# Mutating a minibinder against a HEAT repeat protein

The target is a HEAT repeat domain-containing protein from Eubacteriales, and the sequence used here may be just one domain of it.

Target sequence: MTDRRYSMSKTDKIEKLVKRAKSEKIIAFVNDKDPEVRKAAIAALGKLSDDKAVNTLIELLRNSDPDTRIDAVKALGDMALRERKEPQSKTHLQYLRNTEKDEKVLEAISDTLTIISNISRSGNA

The binder is a helical minibinder of 89 residues.

Starting sequence: STPAEERAEIEHLKTFYIFEIDAFQAVLNQWKAAGVDTPEQRELFAKLEELKQKLEGGRIEPARFRELHAIYKALQAAFYAIVAEVEAQ

Predicted starting complex, target first:
């Protein structure tokens, strides 16, 4: 067994912060040097329901890094499915689609909008 | 929160609300181009523009920002009510 005395991993810290709904502390990890920490932080924001979390995800849709934009798109989809924030996510994803040029980001937007549309067709209000 | 934290939050939300208003106005313009254009939509567009101009001004005092925040929330609610109406056709 490897000795882990130094500290809890950043991804473990993020998971504990999700359980406590500590959006502002999770946001601090969104710009971490480690791409896996950034990805975990963005996914974690998608598990929350407060305005700080959703606003941060919407802002990340304009990030210069296409992988960050993809992560934010997917997190907004997750939030829409769980927390019933579909109109806000849908509006911003449709807006981004009109100007986005990265093919993988566009694919993520299309997939996510399809998922959100299925909620509307199921009759859930 | 400290006065510095409050100032940072106001600047952050100001920038974010301007971005959201741009997105709302883009949707309203898309509907107008597709032939969906009502007096209610035109009034909302104008109110969004007026709010955006007030937000784009210089430094906004906390009491003034609380007033603009309340207006933003009302316009946001009005926008999403129209979204629901148009999509239910």
């Amino acid at each position: 067994m490897t000795d882990r005395r130094y500290s809890m991993s950043k991804t473990d810290k993020i998971e504990k912060l999700v359980k406590r709904a500590k959006s502002e502390k999770i946001i601090a990890f969104v710009n971490d040097k480690d791409p896996e920490v950034r990805k975990a932080a963005i996914a974690a924001l998608g598990k929350l329901s407060d305005d700080k979390a959703v606003n941060t995800l919407i802002e990340l849709l304009r990030n210069s890094d296409p992988d960050t934009r993809i992560d934010a798109v997917k997190a907004l989809g997750d939030m829409a499915l769980r927390e019933r924030k579909e109109p806000q996510s849908k509006t911003h994803l449709q807006y981004l689609r009109n100007t986005e040029k990265d093919e993988k980001v566009l694919e993520a937007i299309s997939d996510t909008l399809t998922i959100i549309s299925n909620i509307s067709r199921s009759g859930n209000a | 929160s400290t006065p510095a934290e409050e100032r940072a939050e106001i600047e952050h939300l100001k920038t974010f609300y301007i971005f959201e208003i741009d997105a709302f106005q883009a949707v309203l313009n898309q509907w107008k181009a597709a032939g969906v254009d009502t007096p209610e939509q035109r009034e909302l567009f104008a109110k969004l523009e007026e709010l955006k101009q007030k937000l784009e001004g210089g430094r906004i005092e906390p009491a003034r920002f609380r007033e603009l925040h309340a207006i933003y929330k009302a316009l946001q609610a009005a926008f999403y009510a129209i979204v629901a109406e148009v999509e239910a056709q």

The site lies on the target's helices, in two stretches: D51 to R62, and P87 to N98. At the start, binder helix 1 spans both, with H12, F16, F19, E20, A23 and A26 in contact. Binder helix 3 meets the second stretch through F79, Y80 and E87, the last forming a salt bridge with target K90.

Every structure and binding effect described here is computed, not measured. Each trial mutates the best design so far and is compared with it.

## Trial 1: F19D

F19D is predicted to boost binding greatly. On helix 1, F19 packs against target I58, R62 and Y95, whereas the small aspartate touches only R62. Binder E20 gains a salt bridge to R62 and stops packing on target H92, though it keeps its hydrogen bond there. On helix 3, Q76 gains a hydrogen bond to target Q88, and Y80 reaches target T91.

Removing the bulky ring may let the binder settle into a better fit. F19D is carried forward.

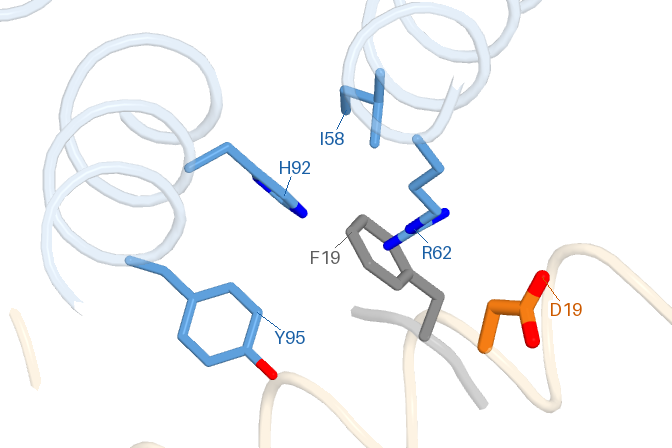
F19D beside target I58, R62, H92 and Y95, with the old side chain in gray, the new one in orange and target residues in blue. Here and below, any dashes link polar atoms that lie close in one sampled model; only those that persist from model to model count as bonds in the text.

## Trial 2: F16H/D19E/E20L

With F16H/D19E/E20L, predicted binding is sharply reduced. The variant has no reliable pose, so its contacts are unknown. All three positions lie on helix 1, where F16 packs on target N55, I58 and E59, D19 touches target R62, and E20 bonds with R62 and target H92. Leucine can form neither of those bonds and histidine is more polar than phenylalanine, but the mutations cannot be judged separately. None is kept.

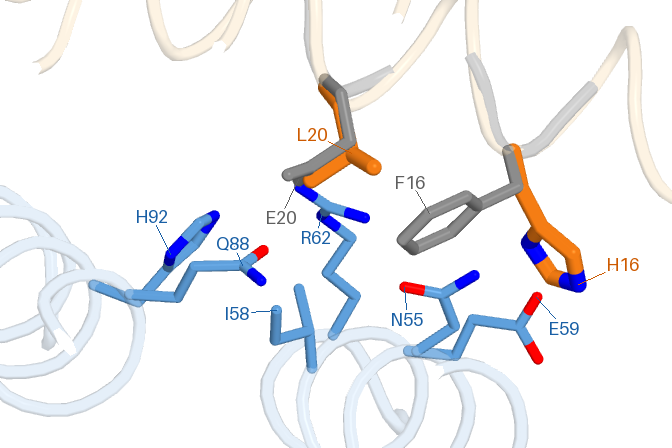
F16H and E20L, laid onto the earlier design's pose, near target N55, I58, E59, R62 and H92.

## Trial 3: E87Y

E87Y is expected to be a much weaker binder. In the best design so far, this helix 3 glutamate only grazes target K90 and Q94, and with tyrosine the binder cannot be placed with confidence. Such light contacts do not explain the loss, although a large ring may be hard to accommodate here. E87 stays.

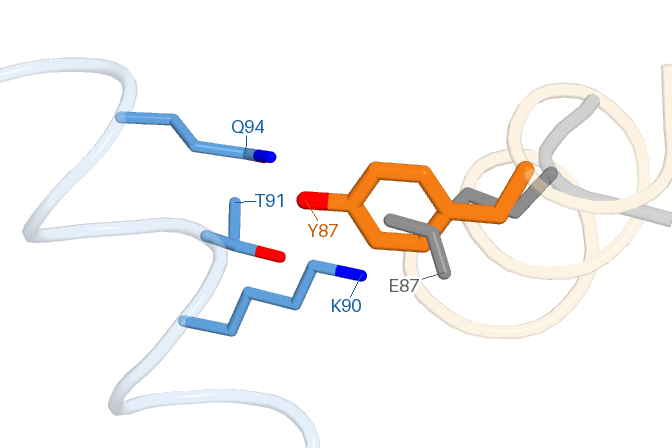
E87Y, laid onto the earlier design's pose, near target K90, T91 and Q94.

## Trial 4: F79I

Predicted affinity is far lower with F79I. F79 reaches from helix 3 to pack on target T91, while isoleucine makes no lasting contact with the target. Binder V83 now touches T91 and Y80 picks up target H92, but Q76 loses its hydrogen bond to target Q88. Hydrophobicity alone seems insufficient, as the shorter, branched side chain probably lacks the ring's reach. F79 is retained.

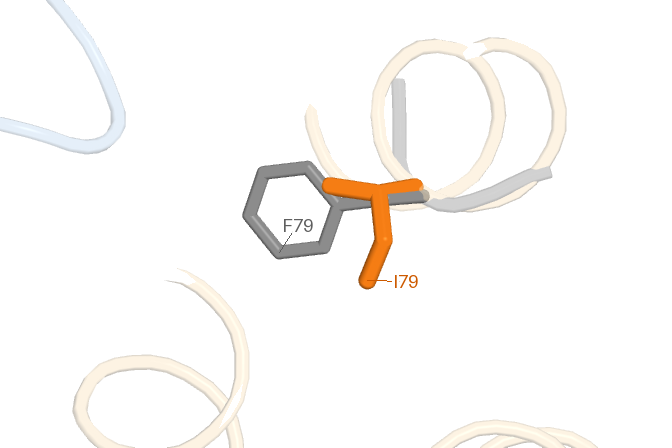
F79I, with the old binder laid onto the new pose and no target residue close enough to be drawn.

## Trial 5: F16H/Q30I/Y80F

The predicted effect of F16H/Q30I/Y80F is strongly negative, and no dependable pose emerges. Beforehand, F16 covers target N55, I58 and E59, Q30 farther along helix 1 brushes target N98, and Y80 on helix 3 packs on target P87, Q88 and T91. F16H also appears in trial 2, which makes it a suspect, but it is never tested alone. All three mutations are dropped.

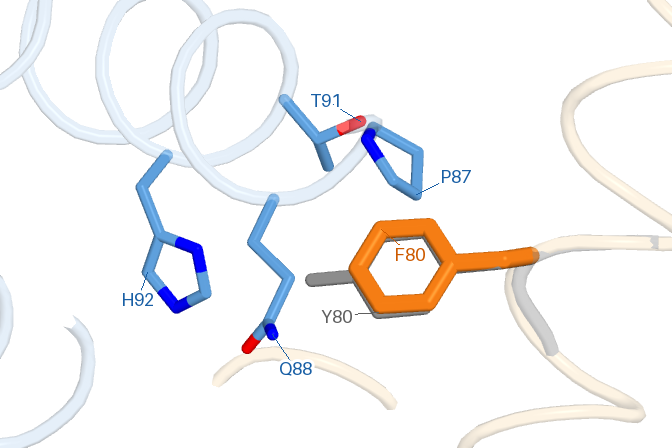
Y80F, laid onto the earlier design's pose, near target P87, Q88, T91 and H92.

## Trial 6: E9R/E20M/A23V

E9R/E20M/A23V is predicted to diminish binding severely, leaving the pose uncertain. These mutations run along helix 1. E9R puts a positive charge where glutamate lightly touches target K52, E20M removes the carboxylate that bonds with target R62 and H92, and A23V adds a branched side chain beside target Y95. Any of them could contribute, and the set is discarded.

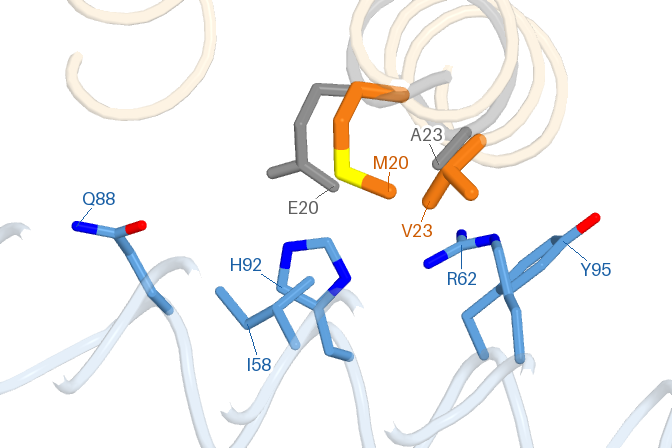
E20M and A23V near target I58, R62, H92 and Y95.

## Trial 7: A23M

With A23M, predicted binding is improved. Alanine on helix 1 touches only target Y95, while methionine also packs on target T91 and H92. The long, flexible, nonpolar side chain appears to fill space that a methyl group leaves empty. A23M joins F19D in the best design so far.

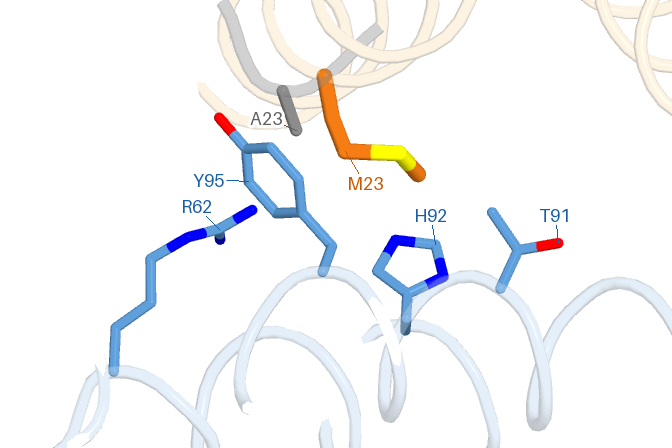
A23M near target R62, T91, H92 and Y95.

## Trial 8: M23F/A34G/A88S

Predicted affinity is higher with M23F/A34G/A88S. F23 packs on target T91, H92 and Y95, as methionine does, and binder V27 and Q30 now lean on Y95 too. Position 34 on helix 1 and position 88 on helix 3 have no consistent target contact before or after.

A flat, rigid ring may suit the histidine and tyrosine around it, but this trial cannot credit any one mutation. All three are carried forward.

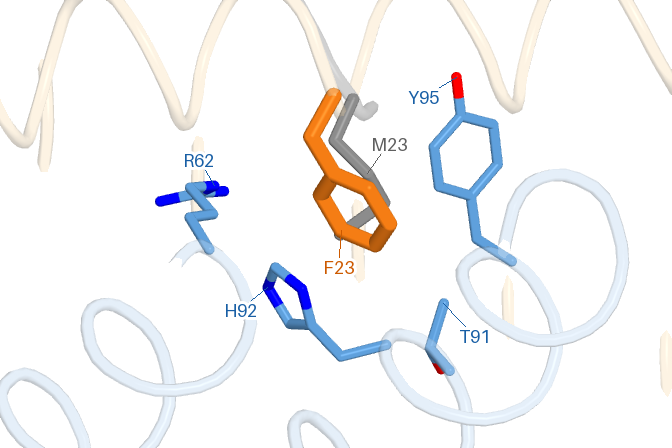
M23F near target R62, T91, H92 and Y95.

## Trial 9: F16M

F16M is expected to be a weaker binder. The phenylalanine on helix 1 lies across target N55, I58 and E59, and methionine holds on to N55 alone. A thin chain that helps when replacing alanine at position 23 probably covers too little surface when replacing a ring here. F16 stays.

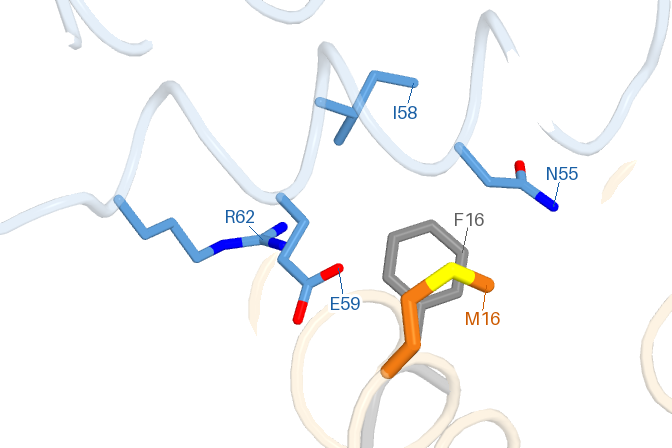
F16M near target N55, I58, E59 and R62.

## Trial 10: F16Y

F16Y leaves predicted binding essentially unchanged. Tyrosine preserves the packing on target N55, I58 and E59 and adds a hydrogen bond to N55. The shared ring shape seems to be what counts, and the new bond may only repay the cost of taking a polar group out of water. The mutation is not adopted.

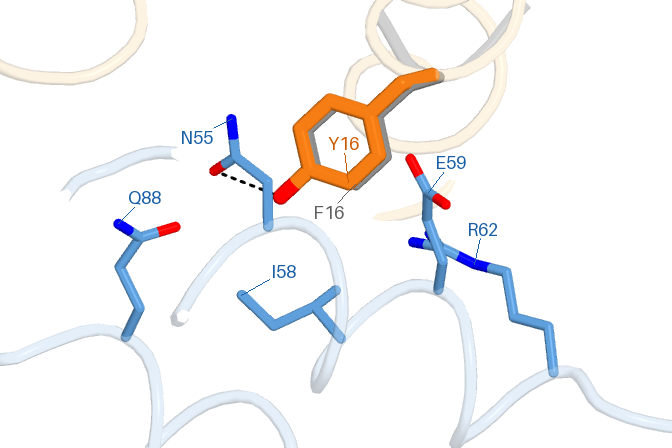
F16Y near target N55, I58, E59, R62 and Q88.

## Trial 11: V27Y

For V27Y, the predicted effect is negative. Valine on helix 1 packs on target Y95. Tyrosine keeps that contact, reaches target T91 and forms a hydrogen bond with target Q94. Binder Y80 also gains a hydrogen bond to T91, and V83 packs on it.

However, binder F79 loses T91 and Q30 loses Y95. The larger side chain may displace neighbors whose packing is worth more than the additions. V27 is retained.

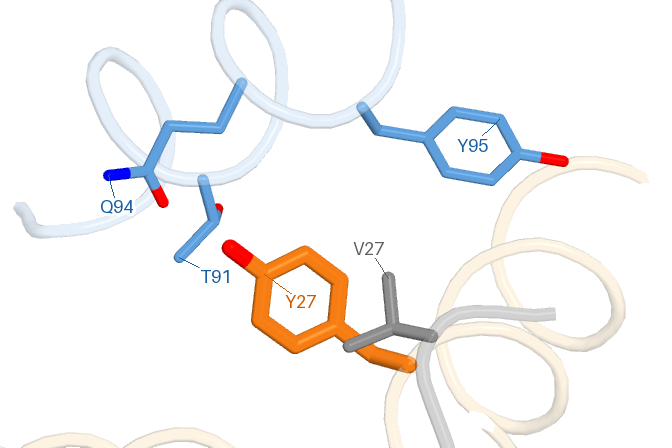
V27Y near target T91, Q94 and Y95.

## Trial 12: D19Q

Predicted affinity is about the same with D19Q. By now, D19 on helix 1 only skims target R62, and glutamine does likewise. Since a neutral side chain serves equally well, the gain in trial 1 probably owes more to removing phenylalanine than to adding a negative charge. D19 remains.

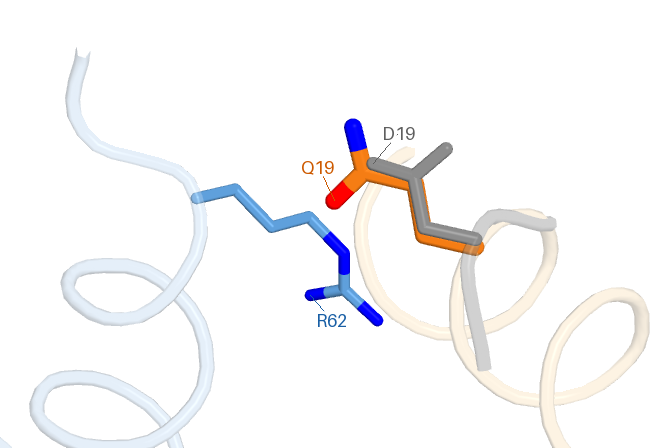
D19Q beside target R62.

## Trial 13: Y80M

Y80M is predicted to diminish binding. The tyrosine on helix 3 packs on target P87, Q88 and T91, of which methionine keeps only Q88. Binder E20 and V27 gain packing on target H92 and T91, respectively, but Q30 slips off target Y95 and binder E87 comes close to the like-charged target E86. The broad ring likely helps hold this helix in place, and Y80 stays.

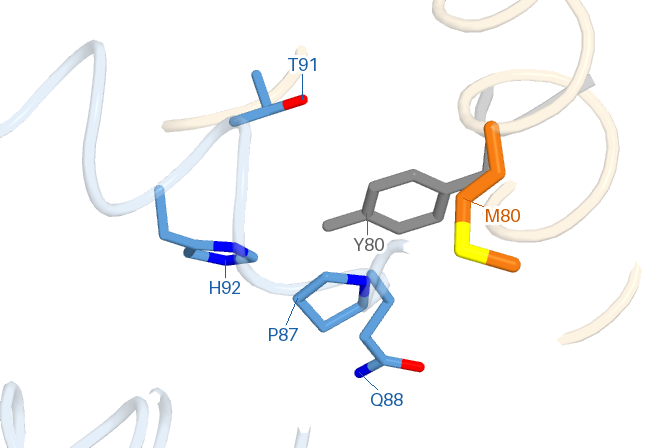
Y80M near target P87, Q88, T91 and H92.

## Trial 14: F23D

Predicted binding is drastically reduced by F23D. F23 sits on helix 1 against target T91, H92 and Y95, and the aspartate variant has no trustworthy pose. A short, charged side chain would give up that packing and be costly to bury. The substitution that helps at position 19 thus has the opposite effect one helical turn away, and it is rejected.

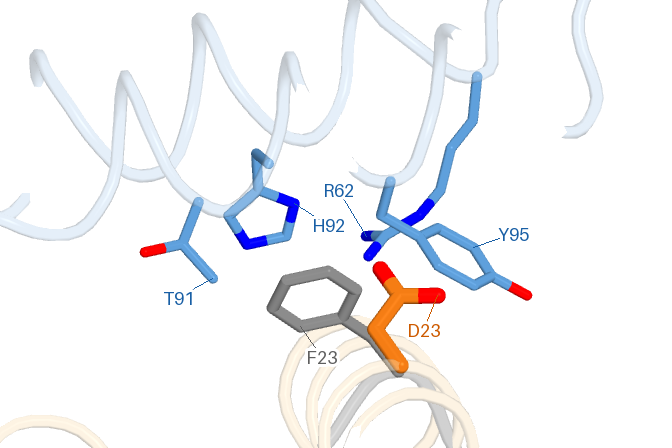
F23D, laid onto the earlier design's pose, near target R62, T91, H92 and Y95.

## Trial 15: G34A

The predicted effect of G34A is neutral. This restores the starting residue on helix 1, and neither side chain has a stable contact with the target. A34G therefore probably adds little in trial 8. M23F is the likelier source of that gain, though it is not separated from A88S. G34 remains.

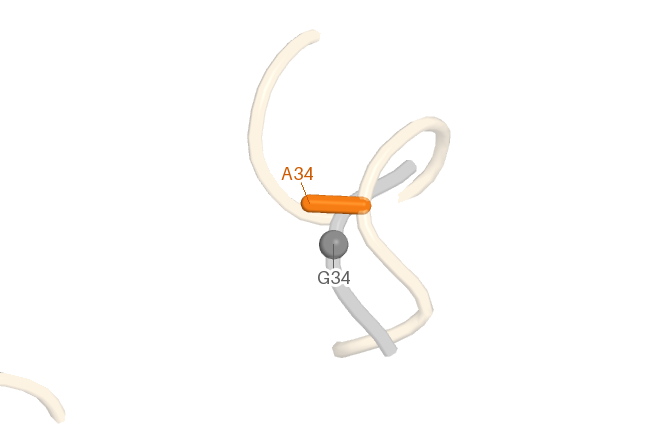
G34A, with no target residue close enough to be drawn.

## Trial 16: F16W

With F16W, predicted affinity is lower. Tryptophan packs on target N55, I58 and E59 just as phenylalanine does, and binder Q30 gains a hydrogen bond to target N98. The contacts do not account for the decline. The double ring may simply fit this part of the site less well than a single six-membered ring. F16 is retained.

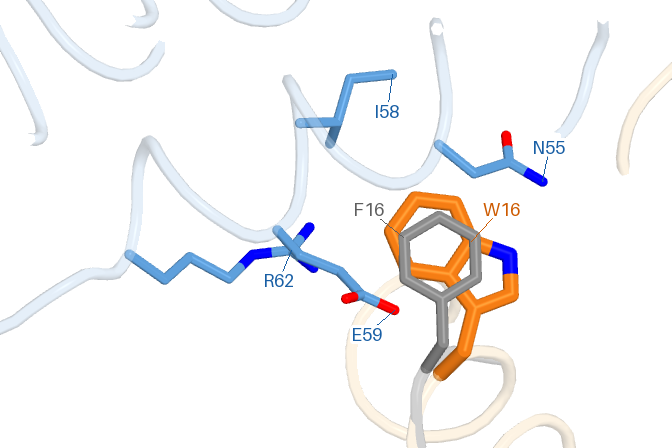
F16W near target N55, I58, E59 and R62.

## Trial 17: F16W/V27I/Y80D

F16W/V27I/Y80D is expected to be a far weaker binder. On helix 1, W16 touches target N55 and E59 but misses I58, I27 adds target T91 to valine's contact with Y95, and E20 gains packing on target H92. On helix 3, D80 only grazes target Q88, abandoning tyrosine's packing on P87 and T91.

The drop exceeds that of F16W alone. Given trial 13, losing the ring at position 80 is a plausible cause, but V27I cannot be excluded. None of these is kept.

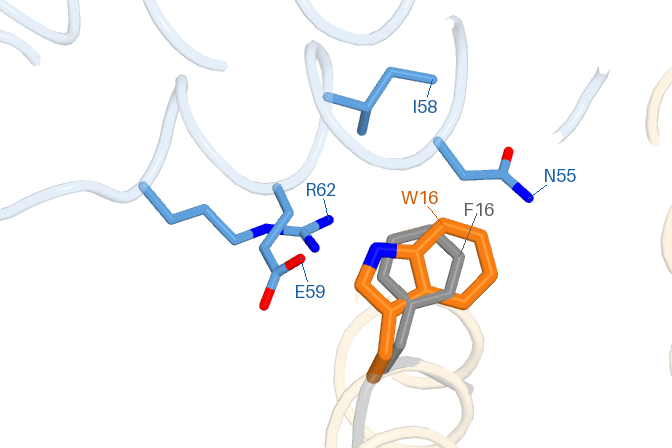
F16W in the combined variant, near target N55, I58, E59 and R62.

## Trial 18: E87V

Predicted binding is practically unchanged by E87V. The glutamate on helix 3 makes only marginal contact with target K90 and Q94, and valine has no steady contact. The charge appears dispensable, so the loss in trial 3 may reflect tyrosine's bulk, although that trial uses an earlier design. E87 stays.

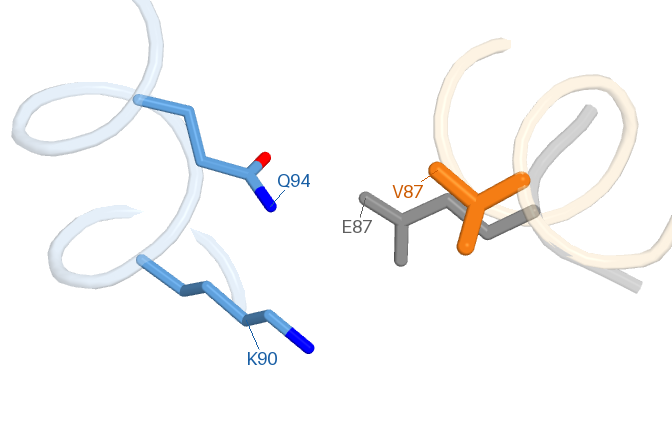
E87V near target K90 and Q94.

## Trial 19: E20M

E20M alone has a large negative effect on predicted binding. Methionine packs on target I58 and H92, but it cannot form glutamate's salt bridge to target R62 or its hydrogen bond to H92. Nonpolar packing appears to be a poor substitute for these bonds from helix 1. This fits trials 2 and 6, which also remove the carboxylate. E20 is retained.

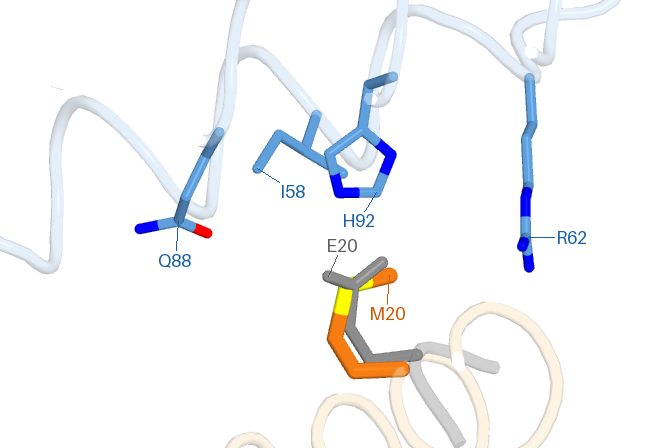
E20M near target I58, R62, Q88 and H92.

## The final design

The best design overall comes from trial 8 and differs from the start by F19D/A23F/A34G/A88S. Its predicted binding is greatly improved, and its interface is modelled with confidence.

Final sequence: STPAEERAEIEHLKTFYIDEIDFFQAVLNQWKAGGVDTPEQRELFAKLEELKQKLEGGRIEPARFRELHAIYKALQAAFYAIVAEVESQ

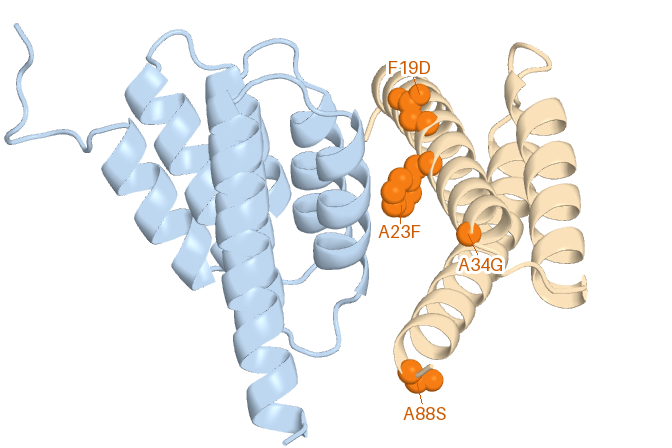
The final complex, with the target in pale blue, the binder in pale orange and the side chains that differ from the start as orange spheres.

## What this target wants from a binder

On helix 1, the predictions favor phenylalanine or tyrosine at position 16, lying across target N55, I58 and E59. They favor glutamate at 20, bonded to target R62 and H92, and a large nonpolar side chain at 23 against target T91, H92 and Y95. Phenylalanine fills that role in the best design, with A26, V27 and Q30 also resting on Y95. At position 19, polar aspartate or glutamine is preferred to phenylalanine.

On helix 3, they favor keeping the rings of F79, on target T91, and Y80, on target P87, Q88 and T91. Binder H12, K73 and Q76 add polar links to target E59, D51 and Q88, respectively, but their importance is untested.

The changes to avoid, according to the predictions, are methionine or tryptophan at 16, a nonpolar residue at 20, aspartate at 23, tyrosine at 27 or 87, and loss of either ring at 79 or 80. A new contact is not enough to raise predicted affinity, particularly when it comes at the expense of this aromatic packing or the bonds made by E20.